Engineer: The target is a bacterial TfoX N-terminal domain-containing protein: MAYSENIAQRIRSSLEHLANVEEKKMFGSLAFMVNGKMCLTAGPKRMMCRIDPKLHEQEVRKIGCSTVVMRGRNYKGYIHVQEENLKQENDFEHWIELALDFNEQLTSKGK

The starting design is an 89-residue minibinder: PPVTKEDVDKVADEVLDEFEKVYEKLKGKLSFDDGEEILRGIFIRYMAEFIREAKSPEDLEERKRLVEENSGEYANKFIIFLSALKDEE

Modelled complex:
């Protein structure tokens, strides 16, 4: 069992009002695709949120947050948030709102 | 010297390097699901080889532990990488 079912269920519940949500599994992660674009993922002990890159530097400073890094490259707009820092519903809802807002920009031709 | 997370991270980077070569050859012809499946196949093969390179029972167990412990991180990175490539199409 590679991803947190608690995180996954909380994300799933937050996206119930949307029509075009797909769940895609990759052996260590569960990705939530909204309108064909990746929006959020559930990992073992953290959530990844895809947000407006212009907000990255201010949001990543929050406790329990880190930038996604691959091959030495920082991915602006892609933030890991530790599960323990999502206990308060207001904190969780904050990240969901940012992720959905950016997803809407992507799907309305504003990347 | 004992293996570390950095050694496994390097293997994960090699998985992405290999995937990118495949993706470039097939650009515009891969669905997200196809890309995910190809990435998974490359990851499994590369990590199995990394584990098989162990020089002792202790080394073998540490390599297995590192791969299992970090697979969730790599899977997240791989999906993000694929998503970014698809967005550029």
């Amino acid at each position: 069992m590679a991803y947190s079912e608690n995180i996954a269920q909380r994300i799933r519940s937050s996206l119930e009002h949307l029509a075009n949500v797909e769940e895609k599994k990759m052996f260590g992660s569960l990705a939530f695709m909204v309108n064909g674009k990746m929006c959020l993922t559930a990992g073992p002990k953290r959530m990844m949120c895809r947000i407006d890159p212009k907000l990255h530097e201010q949001e990543v400073r929050k406790i329990g947050c880190s930038t996604v890094v691959m091959r030495g490259r920082n991915y602006k707009g892609y933030i890991h948030v530790q599960e323990e820092n999502l206990k308060q519903e207001n904190d969780f809802e904050h990240w969901i709102e940012l992720a959905l807002d950016f997803n809407e920009q992507l799907t309305s031709k504003g990347k | 010297p004992p293996v570390t997370k950095e050694d496994v991270d390097k293997v994960a980077d090699e998985v992405l390097d290999e995937f990118e070569k495949v993706y470039e050859k097939l650009k515009g012809k891969l669905s997200f699901d196809d890309g995910e499946e190809i990435l998974r196949g490359i990851f499994i093969r590369y990590m199995a080889e990394f584990i098989r390179e162990a020089k002792s029972p202790e080394d073998l167990e540490e390599r297995k532990r590192l791969v299992e412990e970090n697979s969730g991180e790599y899977a997240n990175k791989f999906i993000i990488f694929l998503s970014a490539l698809k967005d550029e199409e």

What does the site look like?

Analyst: It is a set of strands and adjoining loops. Binder helix 1 lies against target Met70 and Arg71, and helix 2 meets target Lys24, Met26 and Phe27. Helix 3 crosses the strands and forms salt bridges to target Lys37 and Arg50. All structures and binding outcomes here are computed predictions, not measurements. Each step makes substitutions in the working design, the best binder so far, and is compared with it.

Engineer: Could L16E with E73R give the binder a tighter hold on the target?

Analyst: No, a far looser hold is predicted. Binder Leu16 rests against target Met70 and Arg71, while binder Glu73 only grazes target Arg46. The variant has no reliable modelled position. Losing leucine's nonpolar contact may be the cause, but the two substitutions cannot be separated.

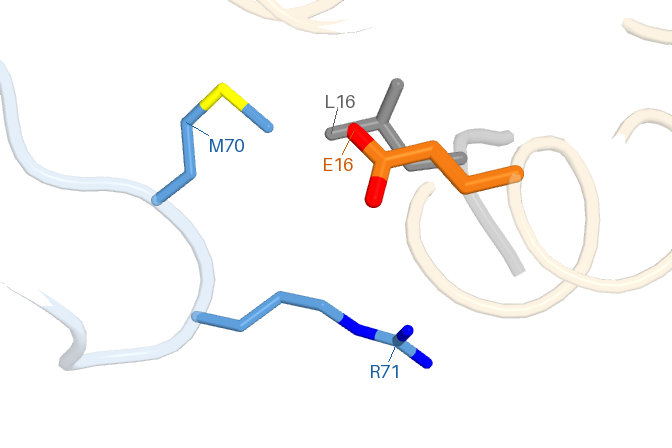
L16E beside target Met70 and Arg71, with the old side chain gray, the new one orange and target residues blue. The close-ups each come from a single predicted structure, whose polar contacts are dashed; some don't hold up in repeat predictions, and the text doesn't count them.

Engineer: Does F43Y with F81L weaken the interaction?

Analyst: No, the modelled interaction is essentially unaffected. Binder Tyr43 meets target Phe27 just as phenylalanine does. At binder position 81, the smaller leucine keeps target Met70 but gives up Arg71. The pair seems tolerated, but the starting design stays.

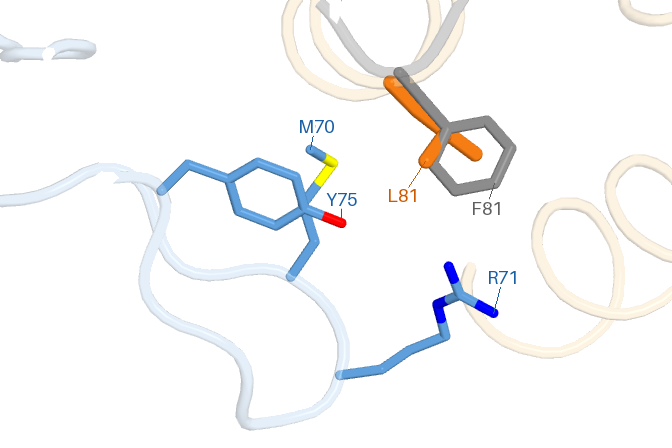
F81L with target Met70, Arg71 and Tyr75.

Engineer: Would the N76W variant bind more weakly than the working design, or more strongly?

Analyst: More weakly, by the prediction. Binder Asn76, on helix 3, hydrogen bonds to target Ser29 and Thr41. Tryptophan keeps the Thr41 bond and spreads over target Gly43, Pro44, Arg46, Met48 and His80, but loses the Ser29 bond. Extra surface apparently cannot replace a compact polar fit.

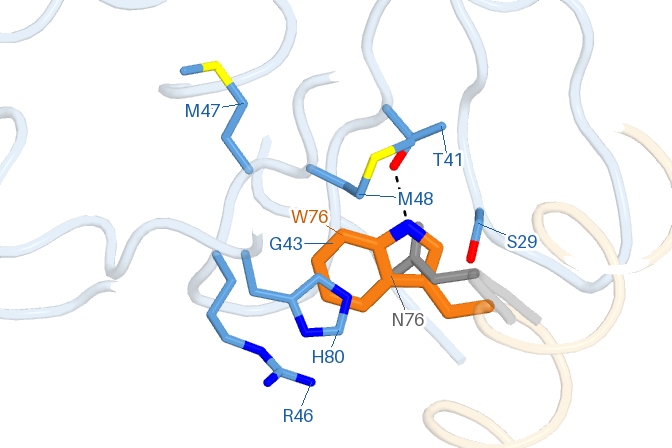
N76W among target Ser29, Thr41, Arg46, Met48 and His80.

Engineer: Could F78M with I79V tighten the hold?

Analyst: Yes, a tighter hold is predicted, and this becomes the working design. Binder Met78 keeps the contact with target Phe27. Binder Ile79 touches target Met26, Ala31 and Met38, whereas valine rests mainly on Met26. These contacts do not explain the gain, and neither substitution can be credited alone.

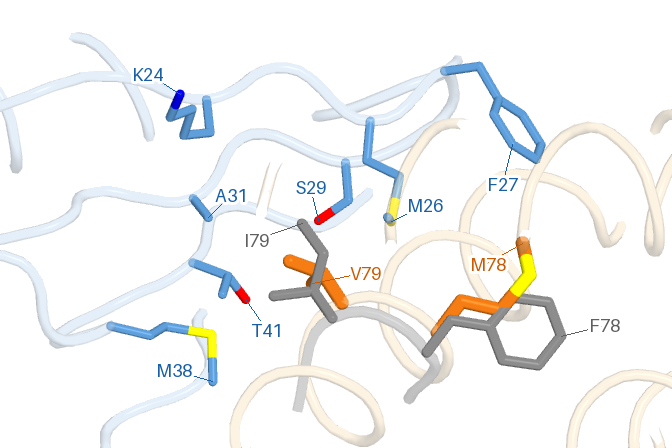
I79V and F78M with target Met26, Phe27, Ala31 and Met38.

Engineer: Does E36M weaken the interaction between binder and target?

Analyst: No, the predicted interaction tightens greatly, so E36M is carried forward. On helix 2, binder Glu36 lies against target Met26, and methionine there touches both Met26 and Lys24. A flexible nonpolar chain probably suits the target's methionine and the hydrocarbon stem of its lysine better than a carboxylate does. Elsewhere, binder Ser71 gains a hydrogen bond to the backbone of target Met1, while binder Ile80 loses touch with target Met38.

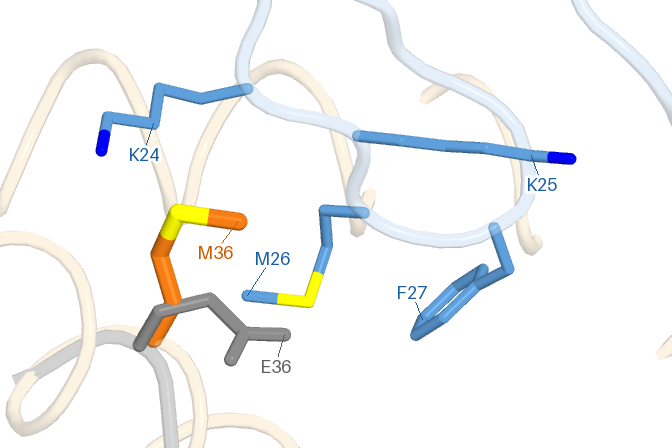
E36M next to target Lys24, Lys25, Met26 and Phe27.

Engineer: Would M36G with E68Q make binding weaker or stronger?

Analyst: Much weaker, the prediction says. With no side chain, binder Gly36 loses target Lys24 and hardly reaches Met26. Binder Gln68 lacks the backbone hydrogen bond that Glu68 makes to target Met1. Binder Leu16, Ser71 and Ala75 also lose contacts with target Arg71, Met1 and Met26, respectively. Glycine plausibly costs both packing and helix stability, though E68Q may contribute.

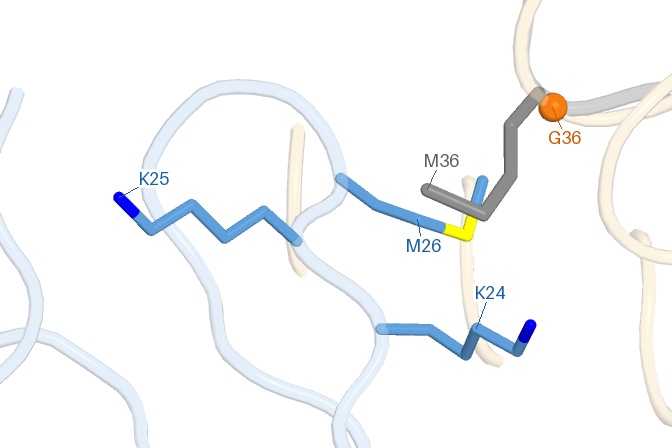
M36G with target Lys24, Lys25 and Met26.

Engineer: Could D87F give the binder a firmer grip?

Analyst: No, the expected grip is far looser. Binder Asp87, near the end of helix 3, forms salt bridges with target Lys37 and Arg50. Phenylalanine cannot pair with those charges, which may be why the variant cannot be placed with confidence.

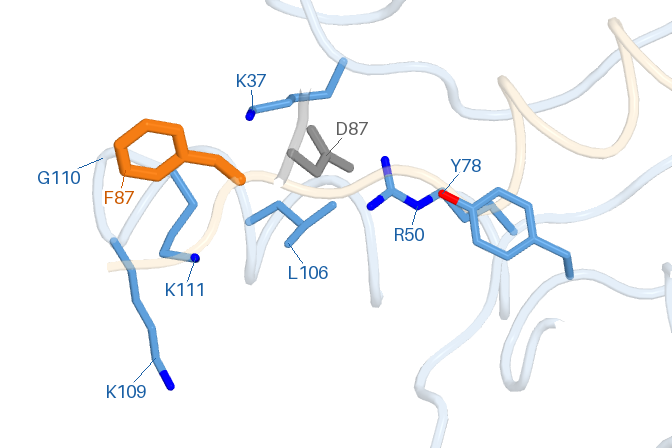
D87F laid onto the earlier design's pose, near target Lys37, Arg50 and Tyr78.

Engineer: Does L16M weaken the interaction?

Analyst: Yes, it weakens the computed interaction severely. Binder Leu16 sits against target Met70 and Arg71, and with methionine no dependable arrangement emerges. Both side chains are nonpolar, so leucine's branched shape seems to matter here.

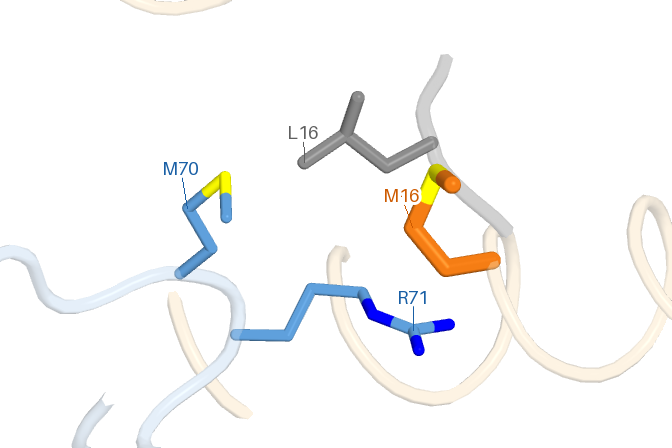
L16M overlaid on the earlier design's pose, beside target Met70 and Arg71.

Engineer: Would a variant with M78E and A84L bind more weakly or more strongly?

Analyst: Far more weakly, as modelled. Binder Met78 covers target Met26 and Phe27, and binder Ala84 touches target Tyr75. The variant's placement is uncertain. A charge facing that nonpolar patch is a likely problem, although the bulkier Leu84 could share the blame.

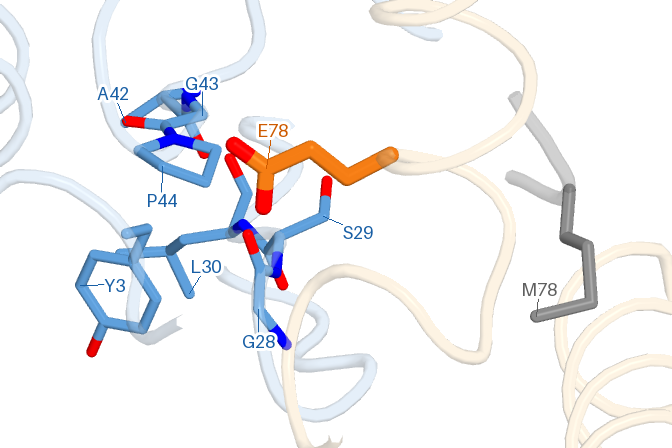
M78E laid onto the earlier design's pose, with target Gly28, Ser29, Leu30 and Pro44.

Engineer: Could E69A with I80M tighten the binder's hold?

Analyst: No, a much looser hold is predicted, with no trustworthy bound structure. Binder Glu69 only brushes target Met1, whereas binder Ile80 nestles among target Met48, Val68, Met70 and Tyr78. That makes a poorer fit in this hydrophobic cluster the likelier cause, though this step does not isolate it.

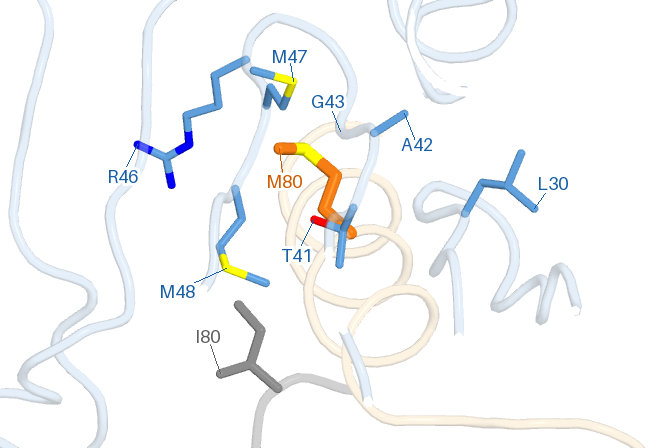
I80M superimposed on the earlier design's pose, with target Thr41, Arg46 and Met48.

Engineer: Does E20Q weaken the interaction with the target?

Analyst: Yes, the predicted interaction weakens sharply. Binder Glu20, on helix 1, makes a salt bridge with target Arg71, and the variant finds no convincing position. Glutamine is about the same size but neutral, so the negative charge appears to be what counts.

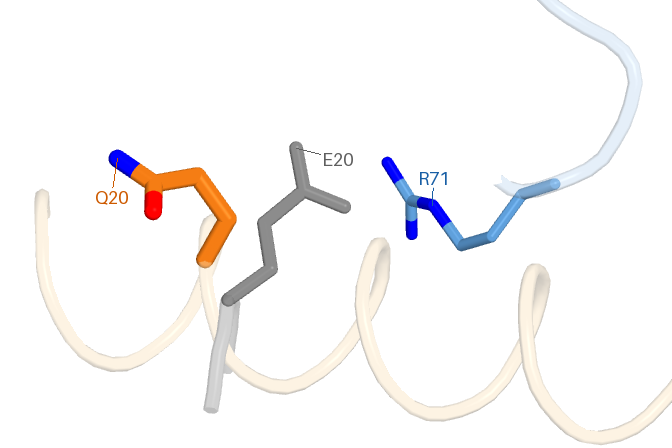
E20Q laid onto the earlier design's pose, beside target Arg71.

Engineer: Would D87Y leave binding weaker than in the working design, or stronger?

Analyst: Far weaker binding is expected, and the new contacts are uncertain. Tyrosine has a hydroxyl but no negative charge to offer target Lys37 and Arg50. Both aromatic replacements for binder Asp87 fare badly, suggesting a need for its charge, its small size or both.

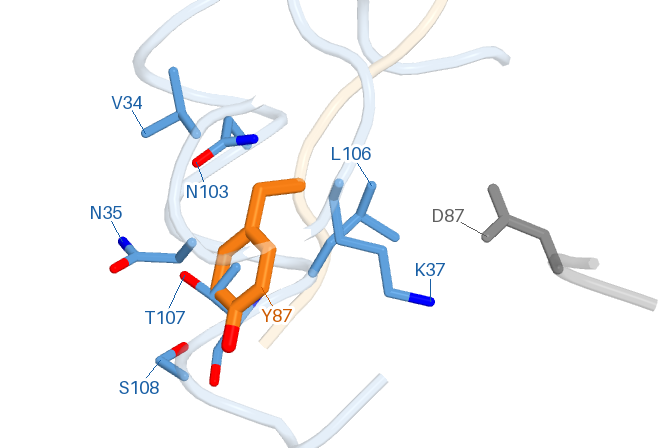
D87Y overlaid on the earlier design's pose, near target Asn35, Lys37 and Leu106.

Engineer: Could F32Y with A75S give a tighter hold?

Analyst: No, the modelled hold stays similar, and neither is kept. Binder Tyr32 retains target Lys24 and Met33 but loses Met38. Binder Ser75 stays against target Met26 and hydrogen bonds to its backbone, giving up alanine's contacts with Phe27 and Gly28. Binder Ile44 now reaches target Phe27, and the hydrogen bond from binder Ser71 to target Met1 gives way to one from binder Gly72. The gains and losses may simply cancel.

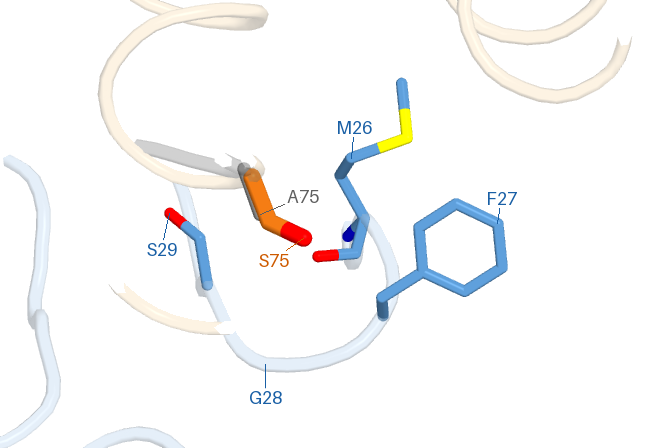
A75S with target Met26, Phe27, Gly28 and Ser29.

Engineer: Does M36Y with F81M weaken the interaction?

Analyst: Yes, by a large margin in the prediction. Binder Met36 lies on target Lys24 and Met26, and binder Phe81 on target Met70 and Arg71, but the variant has no reliable placement. Since leucine at 81 is tolerated in an earlier pair, the rigid ring at 36 is a reasonable suspect, though methionine at 81 is not cleared.

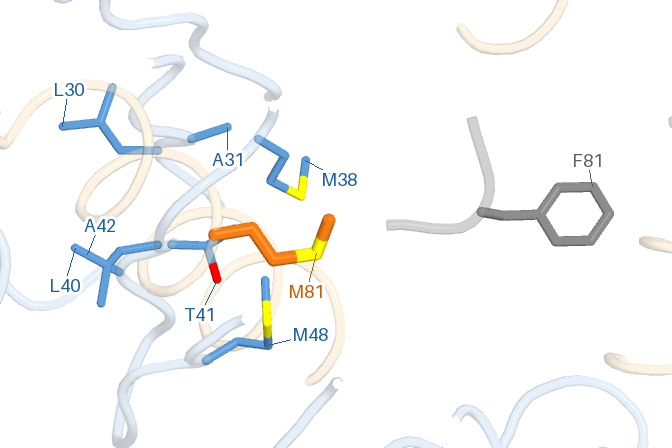
F81M laid onto the earlier design's pose, with target Ala31, Met38, Thr41 and Met48.

Engineer: Would the A75V variant bind more weakly or more strongly?

Analyst: More weakly, according to the prediction. Binder Ala75 fits against target Met26, Phe27 and Gly28, and valine loses Gly28. Binder Ser71, Met78 and Val79 also lose their respective contacts with target Met1, Phe27 and Met38. With serine tolerated in a pair, the inference is that small residues fit while branched valine nudges helix 3 away.

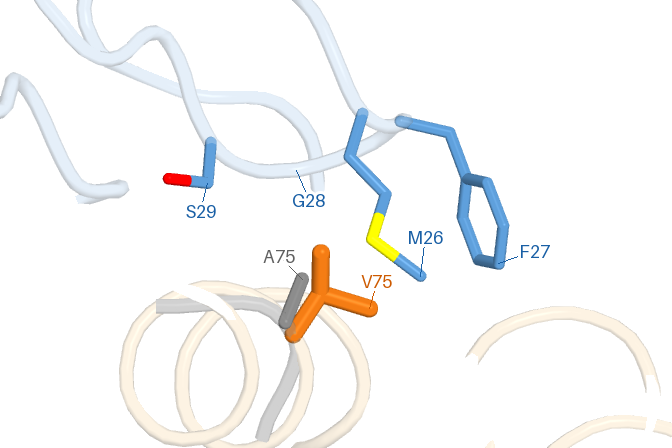
A75V beside target Met26, Phe27, Gly28 and Ser29.

Engineer: Could V79L with A84I give the binder a tighter hold?

Analyst: Yes, a tighter hold is predicted, and both join the working design. Binder Leu79 keeps target Met26 and exchanges Met38 for Ser29. Binder Ile84 keeps alanine's contact with target Tyr75 and extends to Tyr78. The larger nonpolar side chains probably fill the interface better, though their separate shares are unknown.

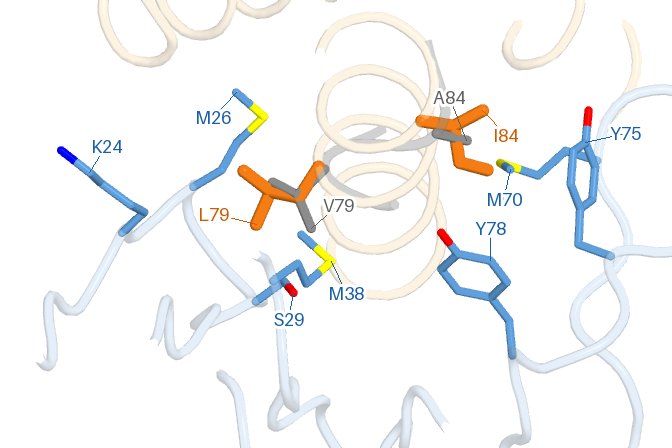
V79L and A84I with target Met26, Ser29, Met38, Tyr75 and Tyr78.

Engineer: Which design ranks best overall?

Analyst: The one carrying E36M, F78M, I79L and A84I relative to the start, with far better predicted binding: PPVTKEDVDKVADEVLDEFEKVYEKLKGKLSFDDGMEILRGIFIRYMAEFIREAKSPEDLEERKRLVEENSGEYANKMLIFLSILKDEE

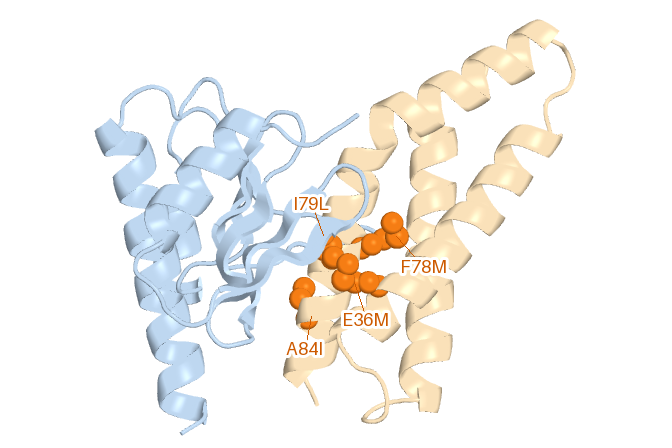
The whole final complex, with the target pale blue, the binder pale orange and side chains that differ from the start as orange spheres.

Engineer: So what does this target want from a binder?

Analyst: The predictions favor a closely fitted nonpolar surface bordered by acids. Binder Glu20 pairs with target Arg71, and binder Asp87 with target Lys37 and Arg50. Binder Asp17 and Asp33 also form salt bridges, but no step tests them.

Around target Met26 and Phe27, they favor methionine at binder position 36, a small residue at 75 and, judging from paired substitutions, Met78 and Leu79. Around target Met70 and the nearby tyrosines, they favor binder Leu16 and, again from pairs, Ile80 and Ile84. Binder Asn76 supplies compact hydrogen bonding to target Ser29 and Thr41.

They disfavor removing the charge at binder position 20, aromatic rings at 87, methionine at 16, valine at 75 and tryptophan at 76. With less certainty about the cause, they also argue against glutamate at 16 or 78, methionine at 80, and glycine or tyrosine at 36.